# Fitting a minibinder to an acidic, helical surface

How does a small protein grip a surface crowded with carboxylates? Charged groups give up water reluctantly, so a binder must offer them polar partners while covering the nonpolar patches between them. This is the problem posed by a largely helical site on an antibiotic biosynthesis monooxygenase from a Chloroflexota bacterium. Every structure and binding outcome here comes from computation, not experiment.

Target sequence: MKSSVAEGLYMAEHASIVRLTRFQPASGKRDELIRRLVDGAEGIRELEGCFGAQICTVRENPDVIVAISRWASQAAVDNFLRTTEAQRAEVAKLTATPPSVEHLISAT

Starting binder, 69 residues: NPLIPPEQMTPEQLAEYRRRRRALFAIYLEAFNRKLEENPEYRSGEGYSAAFDAMMAGYRKGLAERDAQ

Co-folded model of the target and the binder:
Amino acid sequence: MKSSVAEGLYMAEHASIVRLTRFQPASGKRDELIRRLVDGAEGIRELEGCFGAQICTVRENPDVIVAISRWASQAAVDNFLRTTEAQRAEVAKLTATPPSVEHLISAT
Amino acid sequence: NPLIPPEQMTPEQLAEYRRRRRALFAIYLEAFNRKLEENPEYRSGEGYSAAFDAMMAGYRKGLAERDAQ
């Protein structure tokens, strides 16, 4: 039985914006990239307006790493971008190509 | 209440726990930003990585100490 309190709290918060970033690790950098992203996500979760952050691998394309973060507002995203600029630049050094970013807006 | 596992907290307890964690992280983040501001060698590269890792280690230790109280 999963804890409904923890799941309900996180699932009850409706994110206005979901940020999705796809990474292709540079050769030999996959584990370092994952470690850096997971540590980064831990800090990002503590930023104002963040409803969650997680790092995923893609089952259908294991070379791709995906970061997903959920935000209350554009202002929260803007603060995240300012706060993490240097970290995102350092992470990009571990990638084979520039990370791709999408900001997703709820259709409902 | 730091003695209750997060998965067993009420919504009110979770909200307060989250507020405390954010306040704690803000302290470490502010110190980290001051370190970067005062020390150019920490603004990129291996110096940045070491400073960032130290910030996260400090935050984790501080959180564990508060949860144990």

The binder presents two helices to the site. Each candidate carries one or more replacements in the binder and is compared with the working design, the best one so far.

## Candidate 1

Q: Binder Tyr48, in helix 2, rests against target Ala86, Gln87 and Glu90 and hydrogen-bonds to Gln87. If p.Tyr48Phe were adopted, would it be worth keeping?

A: Yes, predicted binding improves, and this becomes the working design. Phenylalanine keeps the packing without the hydrogen bonds. Covering this stretch of target helix seems to matter more than offering it a hydroxyl.

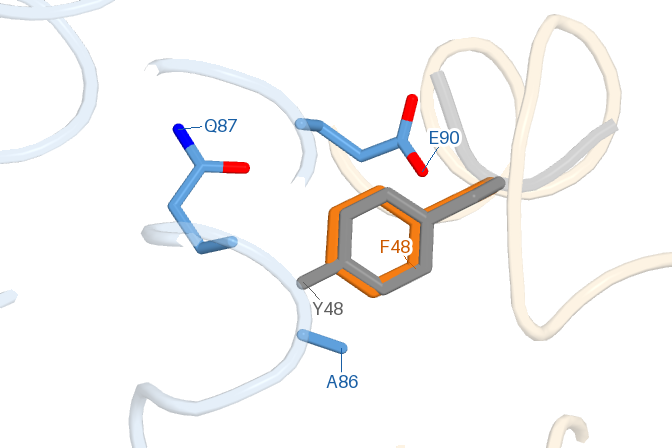
The p.Tyr48Phe replacement beside target Ala86, Gln87 and Glu90, with the old side chain gray, the new one orange and target residues blue. In every panel, a dashed line is a polar contact in that particular model; a bond that most other predictions lack is treated as absent in the text.

## Candidate 2

Q: Binder Glu7 lies in a loop, with no lasting target contact. What is the expected outcome of p.Glu7Asp?

A: Binding is likely comparable, so the working design stands. Aspartate keeps the charge and likewise finds no partner.

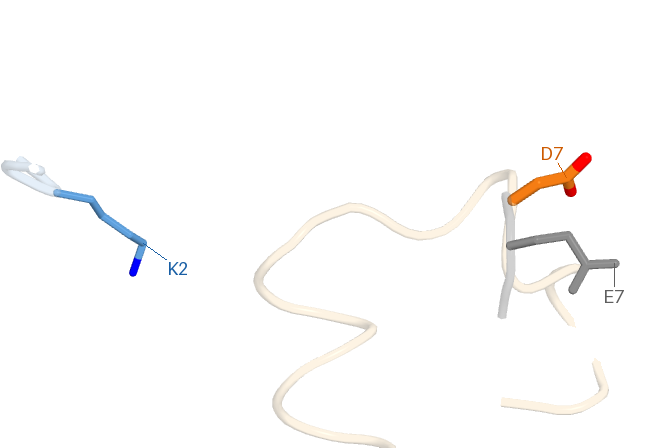
The p.Glu7Asp replacement near target Lys2.

## Candidate 3

Q: Binder Tyr59, in helix 2, leans on target Glu46 and hydrogen-bonds to it. Does p.Tyr59Arg compromise recognition?

A: Yes, predicted recognition suffers severely, and the candidate is dropped. No reliable bound arrangement emerges. Arginine might seem ideal beside a glutamate, but positive charge apparently cannot substitute for the rigid ring and its well-placed hydroxyl.

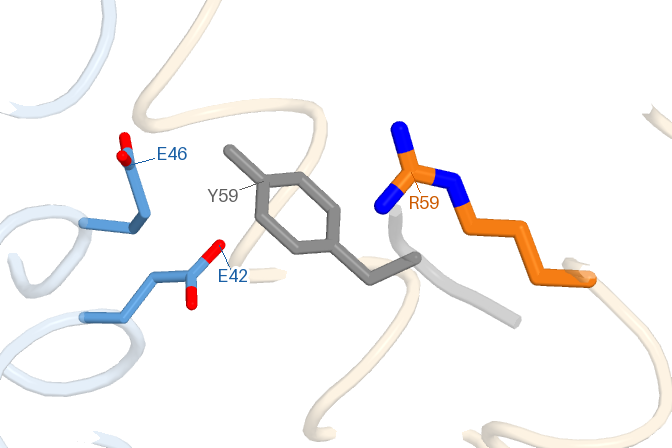
The p.Tyr59Arg variant laid onto the earlier design's pose, with target Glu42 and Glu46.

## Candidate 4

Q: Binder Pro6, in a loop, touches target Ser3. Can I make p.Pro6Asn without losing binding?

A: Yes, modelled binding holds steady, though with no gain the proline stays. Asparagine lets go of Ser3, suggesting that this peripheral contact contributes little.

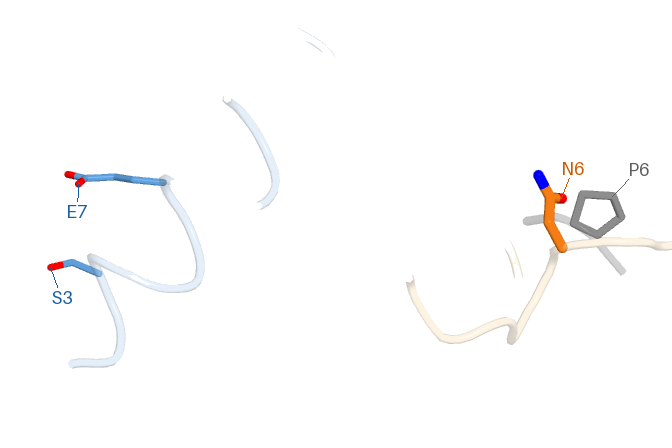
The p.Pro6Asn replacement near target Ser3 and Glu7.

## Candidate 5

Q: Binder Ile27, in helix 1, has no steady partner, while Ser49, in helix 2, only grazes target Arg36. What is the binding outcome of p.Ile27Glu/p.Ser49Trp?

A: A predicted improvement, and both replacements enter the working design. Glu27 remains uninvolved, while Trp49 settles against target Arg36, Glu90 and Val91. Binder Met56 loses touch with target Gly43. The broad indole plausibly covers surface that serine cannot reach, although neither replacement is tested alone.

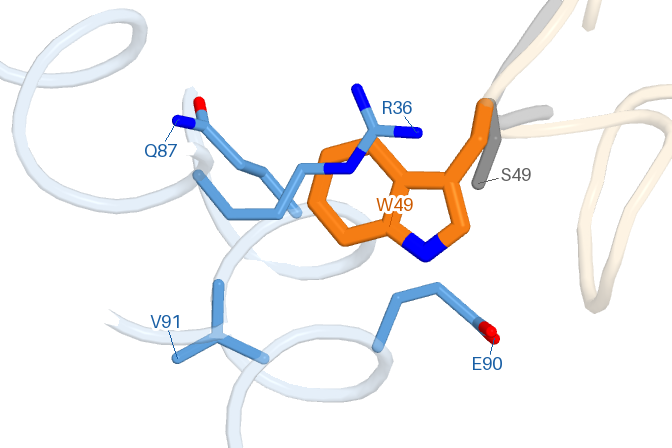
The p.Ser49Trp replacement among target Arg36, Gln87, Glu90 and Val91.

## Candidate 6

Q: Binder Leu36, in helix 1, brushes target Ala86, and Tyr59 hydrogen-bonds to target Glu46. Is binding with p.Leu36Met/p.Tyr59Thr tighter, looser or the same?

A: Much looser, by prediction, so neither is kept. Neither new residue holds a target contact, and binder Leu29 leaves target Thr83. Threonine's hydroxyl probably sits too close to the backbone to reach Glu46, though the methionine may share the blame.

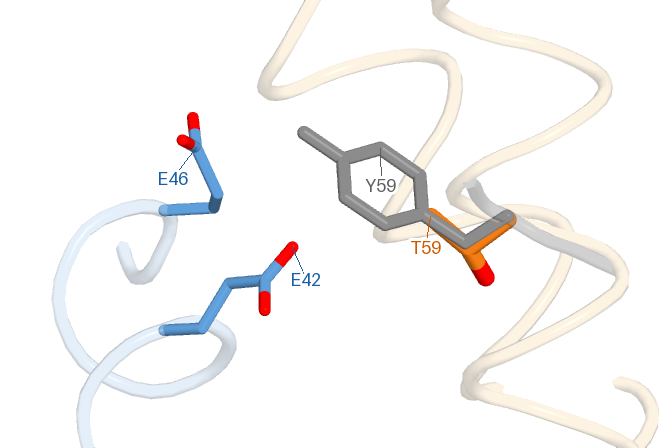
The p.Tyr59Thr replacement near target Glu42 and Glu46.

## Candidate 7

Q: Binder Leu29, in helix 1, meets target Thr83, and Arg60, in helix 2, forms salt bridges with target Asp39 and Glu42. Would p.Leu29Met/p.Arg60Tyr be worth keeping?

A: No, computed binding declines. Met29 scarcely reaches Thr83, Tyr60 offers only a hydrogen bond to Glu42, and binder Phe52 loses target Asp39. Small gains elsewhere, including binder Phe25 against target Leu47, do not compensate. Removing a positive charge from beside the carboxylates is a likely cost, but it is not isolated here.

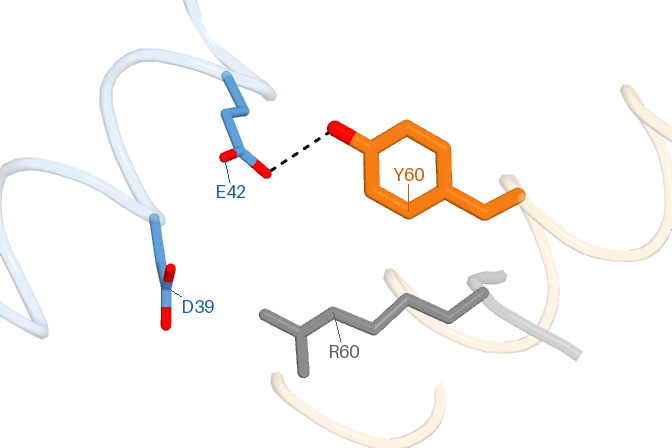
The p.Arg60Tyr replacement beside target Asp39 and Glu42.

## Candidate 8

Q: In binder helix 2, Phe48 covers target Ala86, Gln87 and Glu90, and Phe52 covers target Asp39 and Gln87. How is p.Phe48Leu/p.Phe52Met expected to compare with the working design?

A: Binding is likely impaired, and both rings stay. Leu48 keeps the same partners, but Met52 loses Asp39 and only skims Gln87. Binder Leu29 also leaves target Thr83. Thinner packing at position 52 could explain the decline, without clearing the leucine.

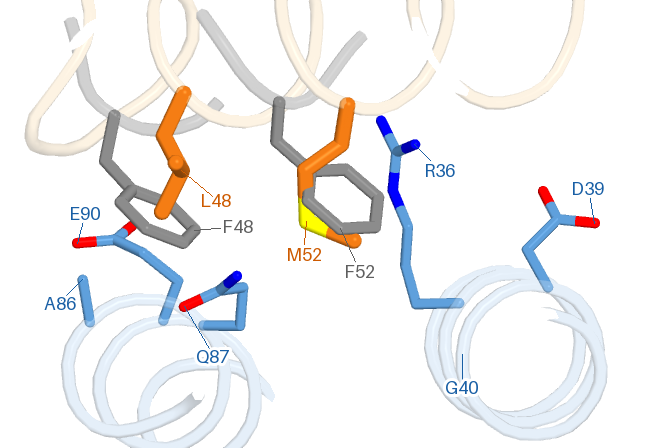
The p.Phe48Leu/p.Phe52Met replacements among target Arg36, Asp39, Gly40, Ala86, Gln87 and Glu90.

## Candidate 9

Q: Binder Arg22, in helix 1, lies against target Glu46 and hydrogen-bonds to the backbone of target Cys50, while Arg60 pairs with target Asp39 and Glu42. Does p.Arg22His/p.Arg60Tyr compromise recognition?

A: Yes, drastically in the prediction, and the pair is discarded. The model cannot place the binder with confidence. Histidine is shorter than arginine and mostly neutral, so the combination presumably leaves too little positive charge facing this acidic surface.

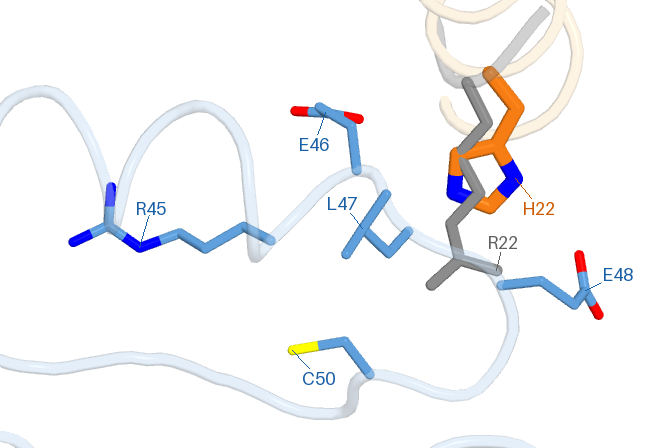
The p.Arg22His replacement laid onto the earlier design's pose, near target Arg45, Glu46, Leu47, Glu48 and Cys50.

## Candidate 10

Q: Binder Trp49 nestles against target Arg36, Glu90 and Val91. Can I make p.Trp49Glu without losing binding?

A: No, predicted binding drops sharply, so tryptophan stays. The indole's packing disappears, and the new carboxylate lies near target Glu32 and Glu90. Lost coverage and charge repulsion probably act together.

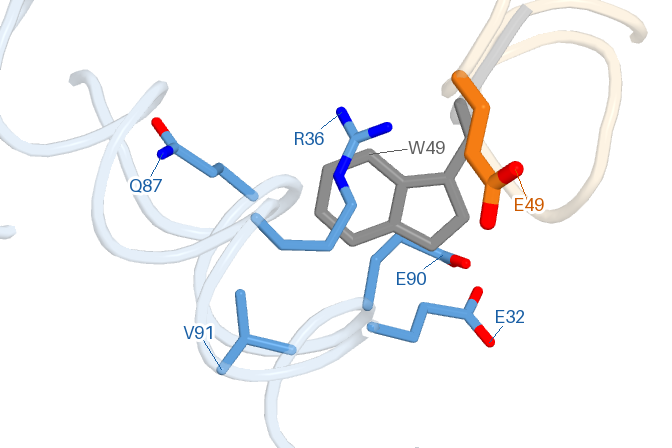
The p.Trp49Glu replacement among target Glu32, Arg36, Gln87, Glu90 and Val91.

## Candidate 11

Q: In binder helix 1, Arg21 forms a salt bridge with target Glu46, and Phe25 lies over target Gly43 and Glu46. What is the binding outcome of p.Arg21Glu/p.Phe25Tyr?

A: A large predicted reduction, and neither is carried forward. There is no trustworthy complex to inspect. Charge reversal could repel Glu46, and the added hydroxyl could crowd the close approach to Gly43, but these effects cannot be separated.

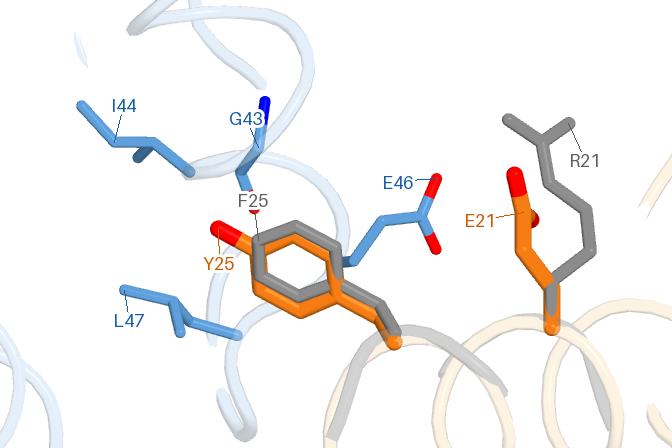
The p.Arg21Glu/p.Phe25Tyr variant laid onto the earlier design's pose, with target Gly43, Ile44, Glu46 and Leu47.

## Candidate 12

Q: Binder Tyr59 and Arg60 together engage target Glu46, Asp39 and Glu42. Does p.Tyr59Ile/p.Arg60Ala give tighter, looser or the same binding?

A: Far looser in the model, so the working design stands. Both new side chains are nonpolar, and neither keeps a target contact. Binder Arg21 picks up target Glu42, but Arg22 loses target Cys50 and Phe52 loses target Asp39. The acidic ridge seems to need long, polar partners from helix 2.

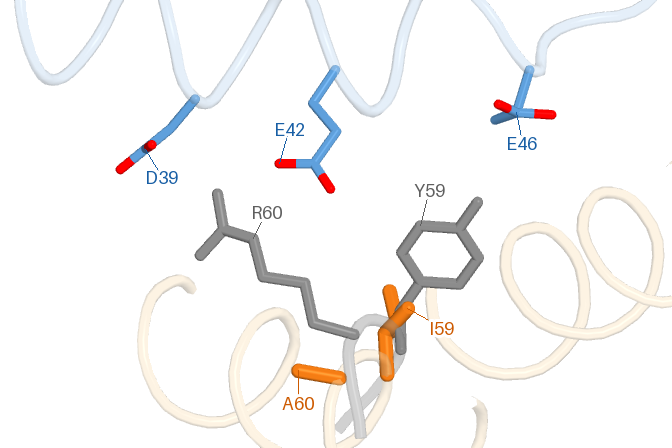
The p.Tyr59Ile/p.Arg60Ala replacements opposite target Asp39, Glu42 and Glu46.

## Candidate 13

Q: Binder Phe48 sits on target Ala86, Gln87 and Glu90. Would p.Phe48Tyr, restoring the original residue, be worth keeping?

A: Not especially; predicted binding barely changes, and phenylalanine stays. Tyrosine keeps the packing and regains a hydrogen bond to the Gln87 backbone, while binder Phe52 loses Gln87. Phenylalanine's advantage in candidate 1 may therefore depend on its surroundings, which now include binder Trp49.

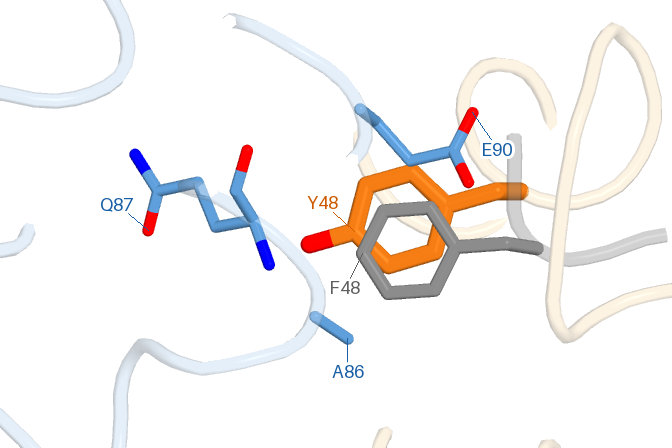
The p.Phe48Tyr replacement beside target Ala86, Gln87 and Glu90.

## Candidate 14

Q: Binder Ala23, in helix 1, makes no regular contact with the target. What outcome is expected for p.Ala23Glu?

A: Binding is likely comparable, and alanine is retained. Glutamate also stays clear of the target, which probably explains why a negative charge is tolerated here.

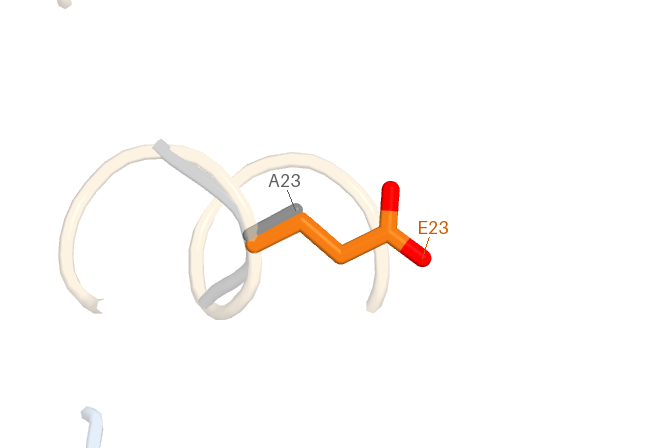
The p.Ala23Glu replacement, with no target residue close enough to draw.

## Candidate 15

Q: Binder Leu29 rests on target Thr83. Does p.Leu29Asn compromise recognition?

A: No, predicted recognition is essentially unaffected, and the working design is unchanged. Asparagine gives up Thr83, so that contact appears dispensable. This also points toward position 60 as the likelier trouble in candidate 7.

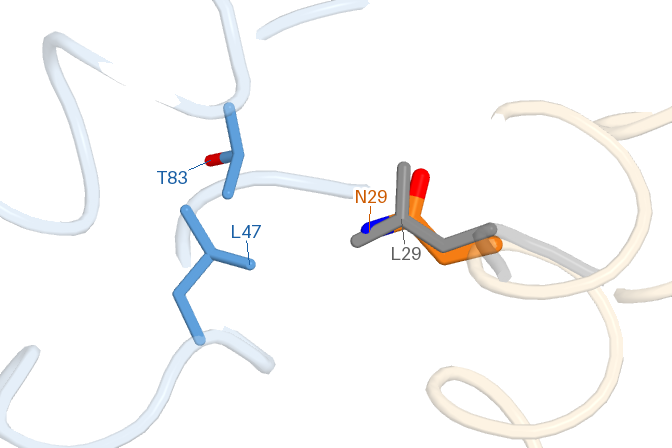
The p.Leu29Asn replacement near target Leu47 and Thr83.

## Candidate 16

Q: Binder Phe48 contacts target Ala86, Gln87 and Glu90, and Tyr59 donates a hydrogen bond to target Glu46. Can I make p.Phe48Tyr/p.Tyr59Glu without losing binding?

A: No, computed binding falls steeply, and the candidate is set aside. Tyr48 keeps the packing and bonds to the Gln87 backbone, as it does harmlessly in candidate 13. That implicates Glu59, which loses Glu46 and brings a negative charge close to target Glu42.

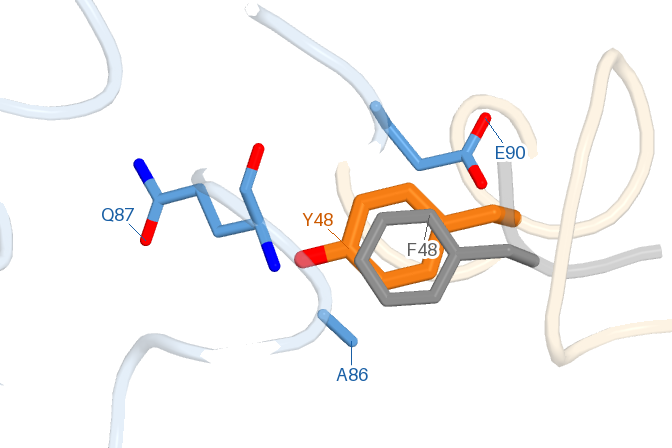
The p.Phe48Tyr replacement against target Ala86, Gln87 and Glu90.

## Candidate 17

Q: Binder Phe48 lays its ring along target Ala86, Gln87 and Glu90. What is the binding outcome of p.Phe48Met?

A: No meaningful shift is predicted, so phenylalanine remains. Methionine covers the same residues. Nearby, binder Phe32 reaches target Gln87, and binder Asn33 bonds to the backbone of target Thr83 as Leu29 withdraws. Position 48 seems to need nonpolar bulk more than aromaticity.

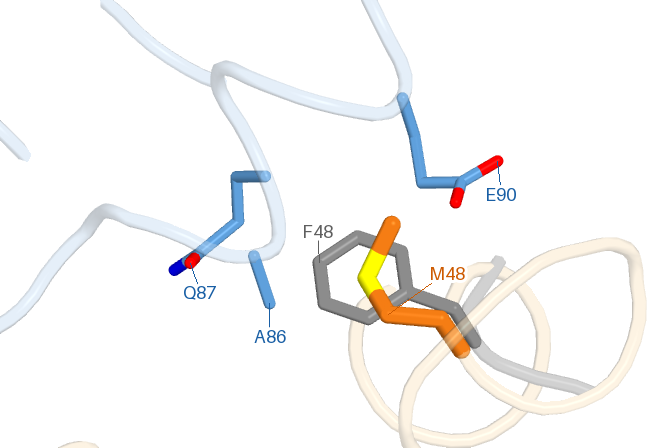
The p.Phe48Met replacement beside target Ala86, Gln87 and Glu90.

## Candidate 18

Q: Binder Arg66, near the end of helix 2, has no persistent target partner. Is binding with p.Arg66Met tighter, looser or the same?

A: Tighter, by prediction, and this becomes the working design. Met66 makes no steady contact either. Elsewhere, binder Arg22 trades its hydrogen bond to target Cys50 for a salt bridge with target Glu48. That same trade brings no gain in candidate 13, so the contacts leave this result unexplained.

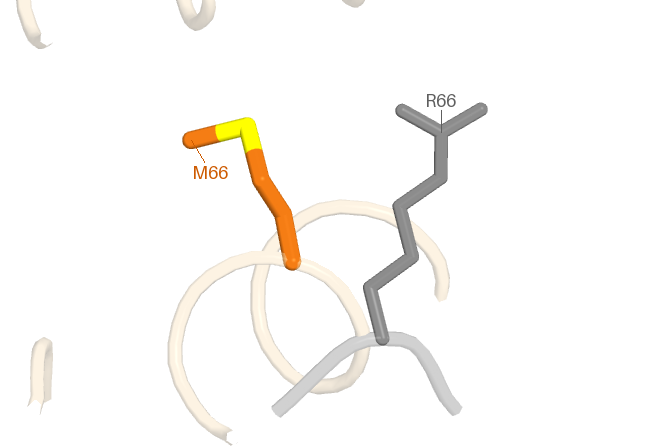
The p.Arg66Met replacement, with no target residue close enough to draw.

## Candidate 19

Q: Binder Glu7, in its loop, now lightly touches target Val5. Would p.Glu7Asp be worth keeping in this setting?

A: Not especially; modelled binding hardly moves, and glutamate stays. The shorter aspartate loses Val5, apparently at little cost.

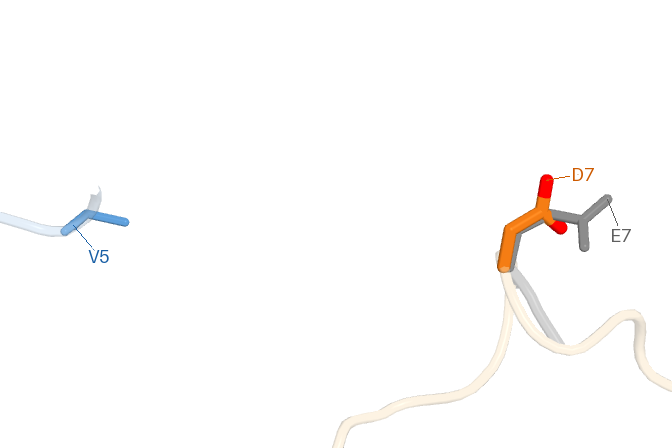
The p.Glu7Asp replacement near target Val5.

## The resulting design

The best design overall is candidate 18, carrying p.Ile27Glu/p.Tyr48Phe/p.Ser49Trp/p.Arg66Met. It is predicted to bind far better than the starting binder, through a confidently modelled interface.

Final sequence: NPLIPPEQMTPEQLAEYRRRRRALFAEYLEAFNRKLEENPEYRSGEGFWAAFDAMMAGYRKGLAEMDAQ

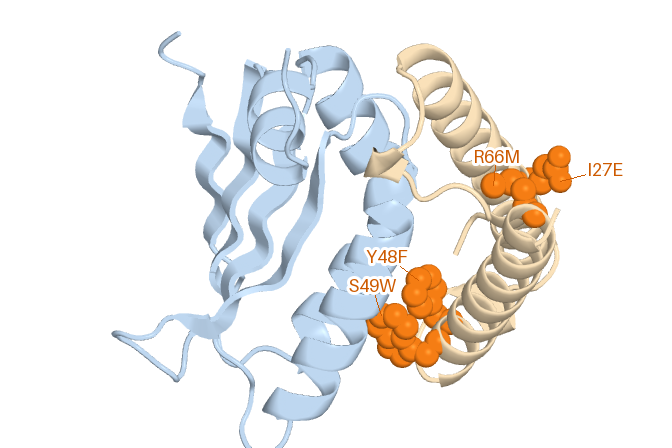
The final complex, with the target pale blue, the binder pale orange and side chains that differ from the start shown as orange spheres.

## What this target wants

Along the target's acidic ridge, the predictions favor long side chains that donate hydrogen bonds. Binder Arg21 pairs with target Glu46, Arg22 with target Glu48, and Arg60 with target Asp39 and Glu42, although these arginines are only replaced alongside other changes. Binder Tyr59 both packs and hydrogen-bonds against target Glu46, and every candidate lacking it fares much worse, even with arginine in its place.

Beside these polar contacts, the predictions favor broad, nonpolar coverage. Binder Trp49 spans target Arg36, Glu90 and Val91, Phe52 bridges target Asp39 and Gln87, and Phe25 and Met56 flank target Gly43. Binder position 48 accepts phenylalanine, tyrosine or methionine once Trp49 is present. Met66 is favored for reasons that remain unclear, while positions 6, 7, 23 and 29 tolerate the single replacements tried.

The predictions argue against acidic residues at binder positions 49 and 59, and probably 21, against shortening Tyr59, and against stripping positive charge from the face that meets the target's carboxylates.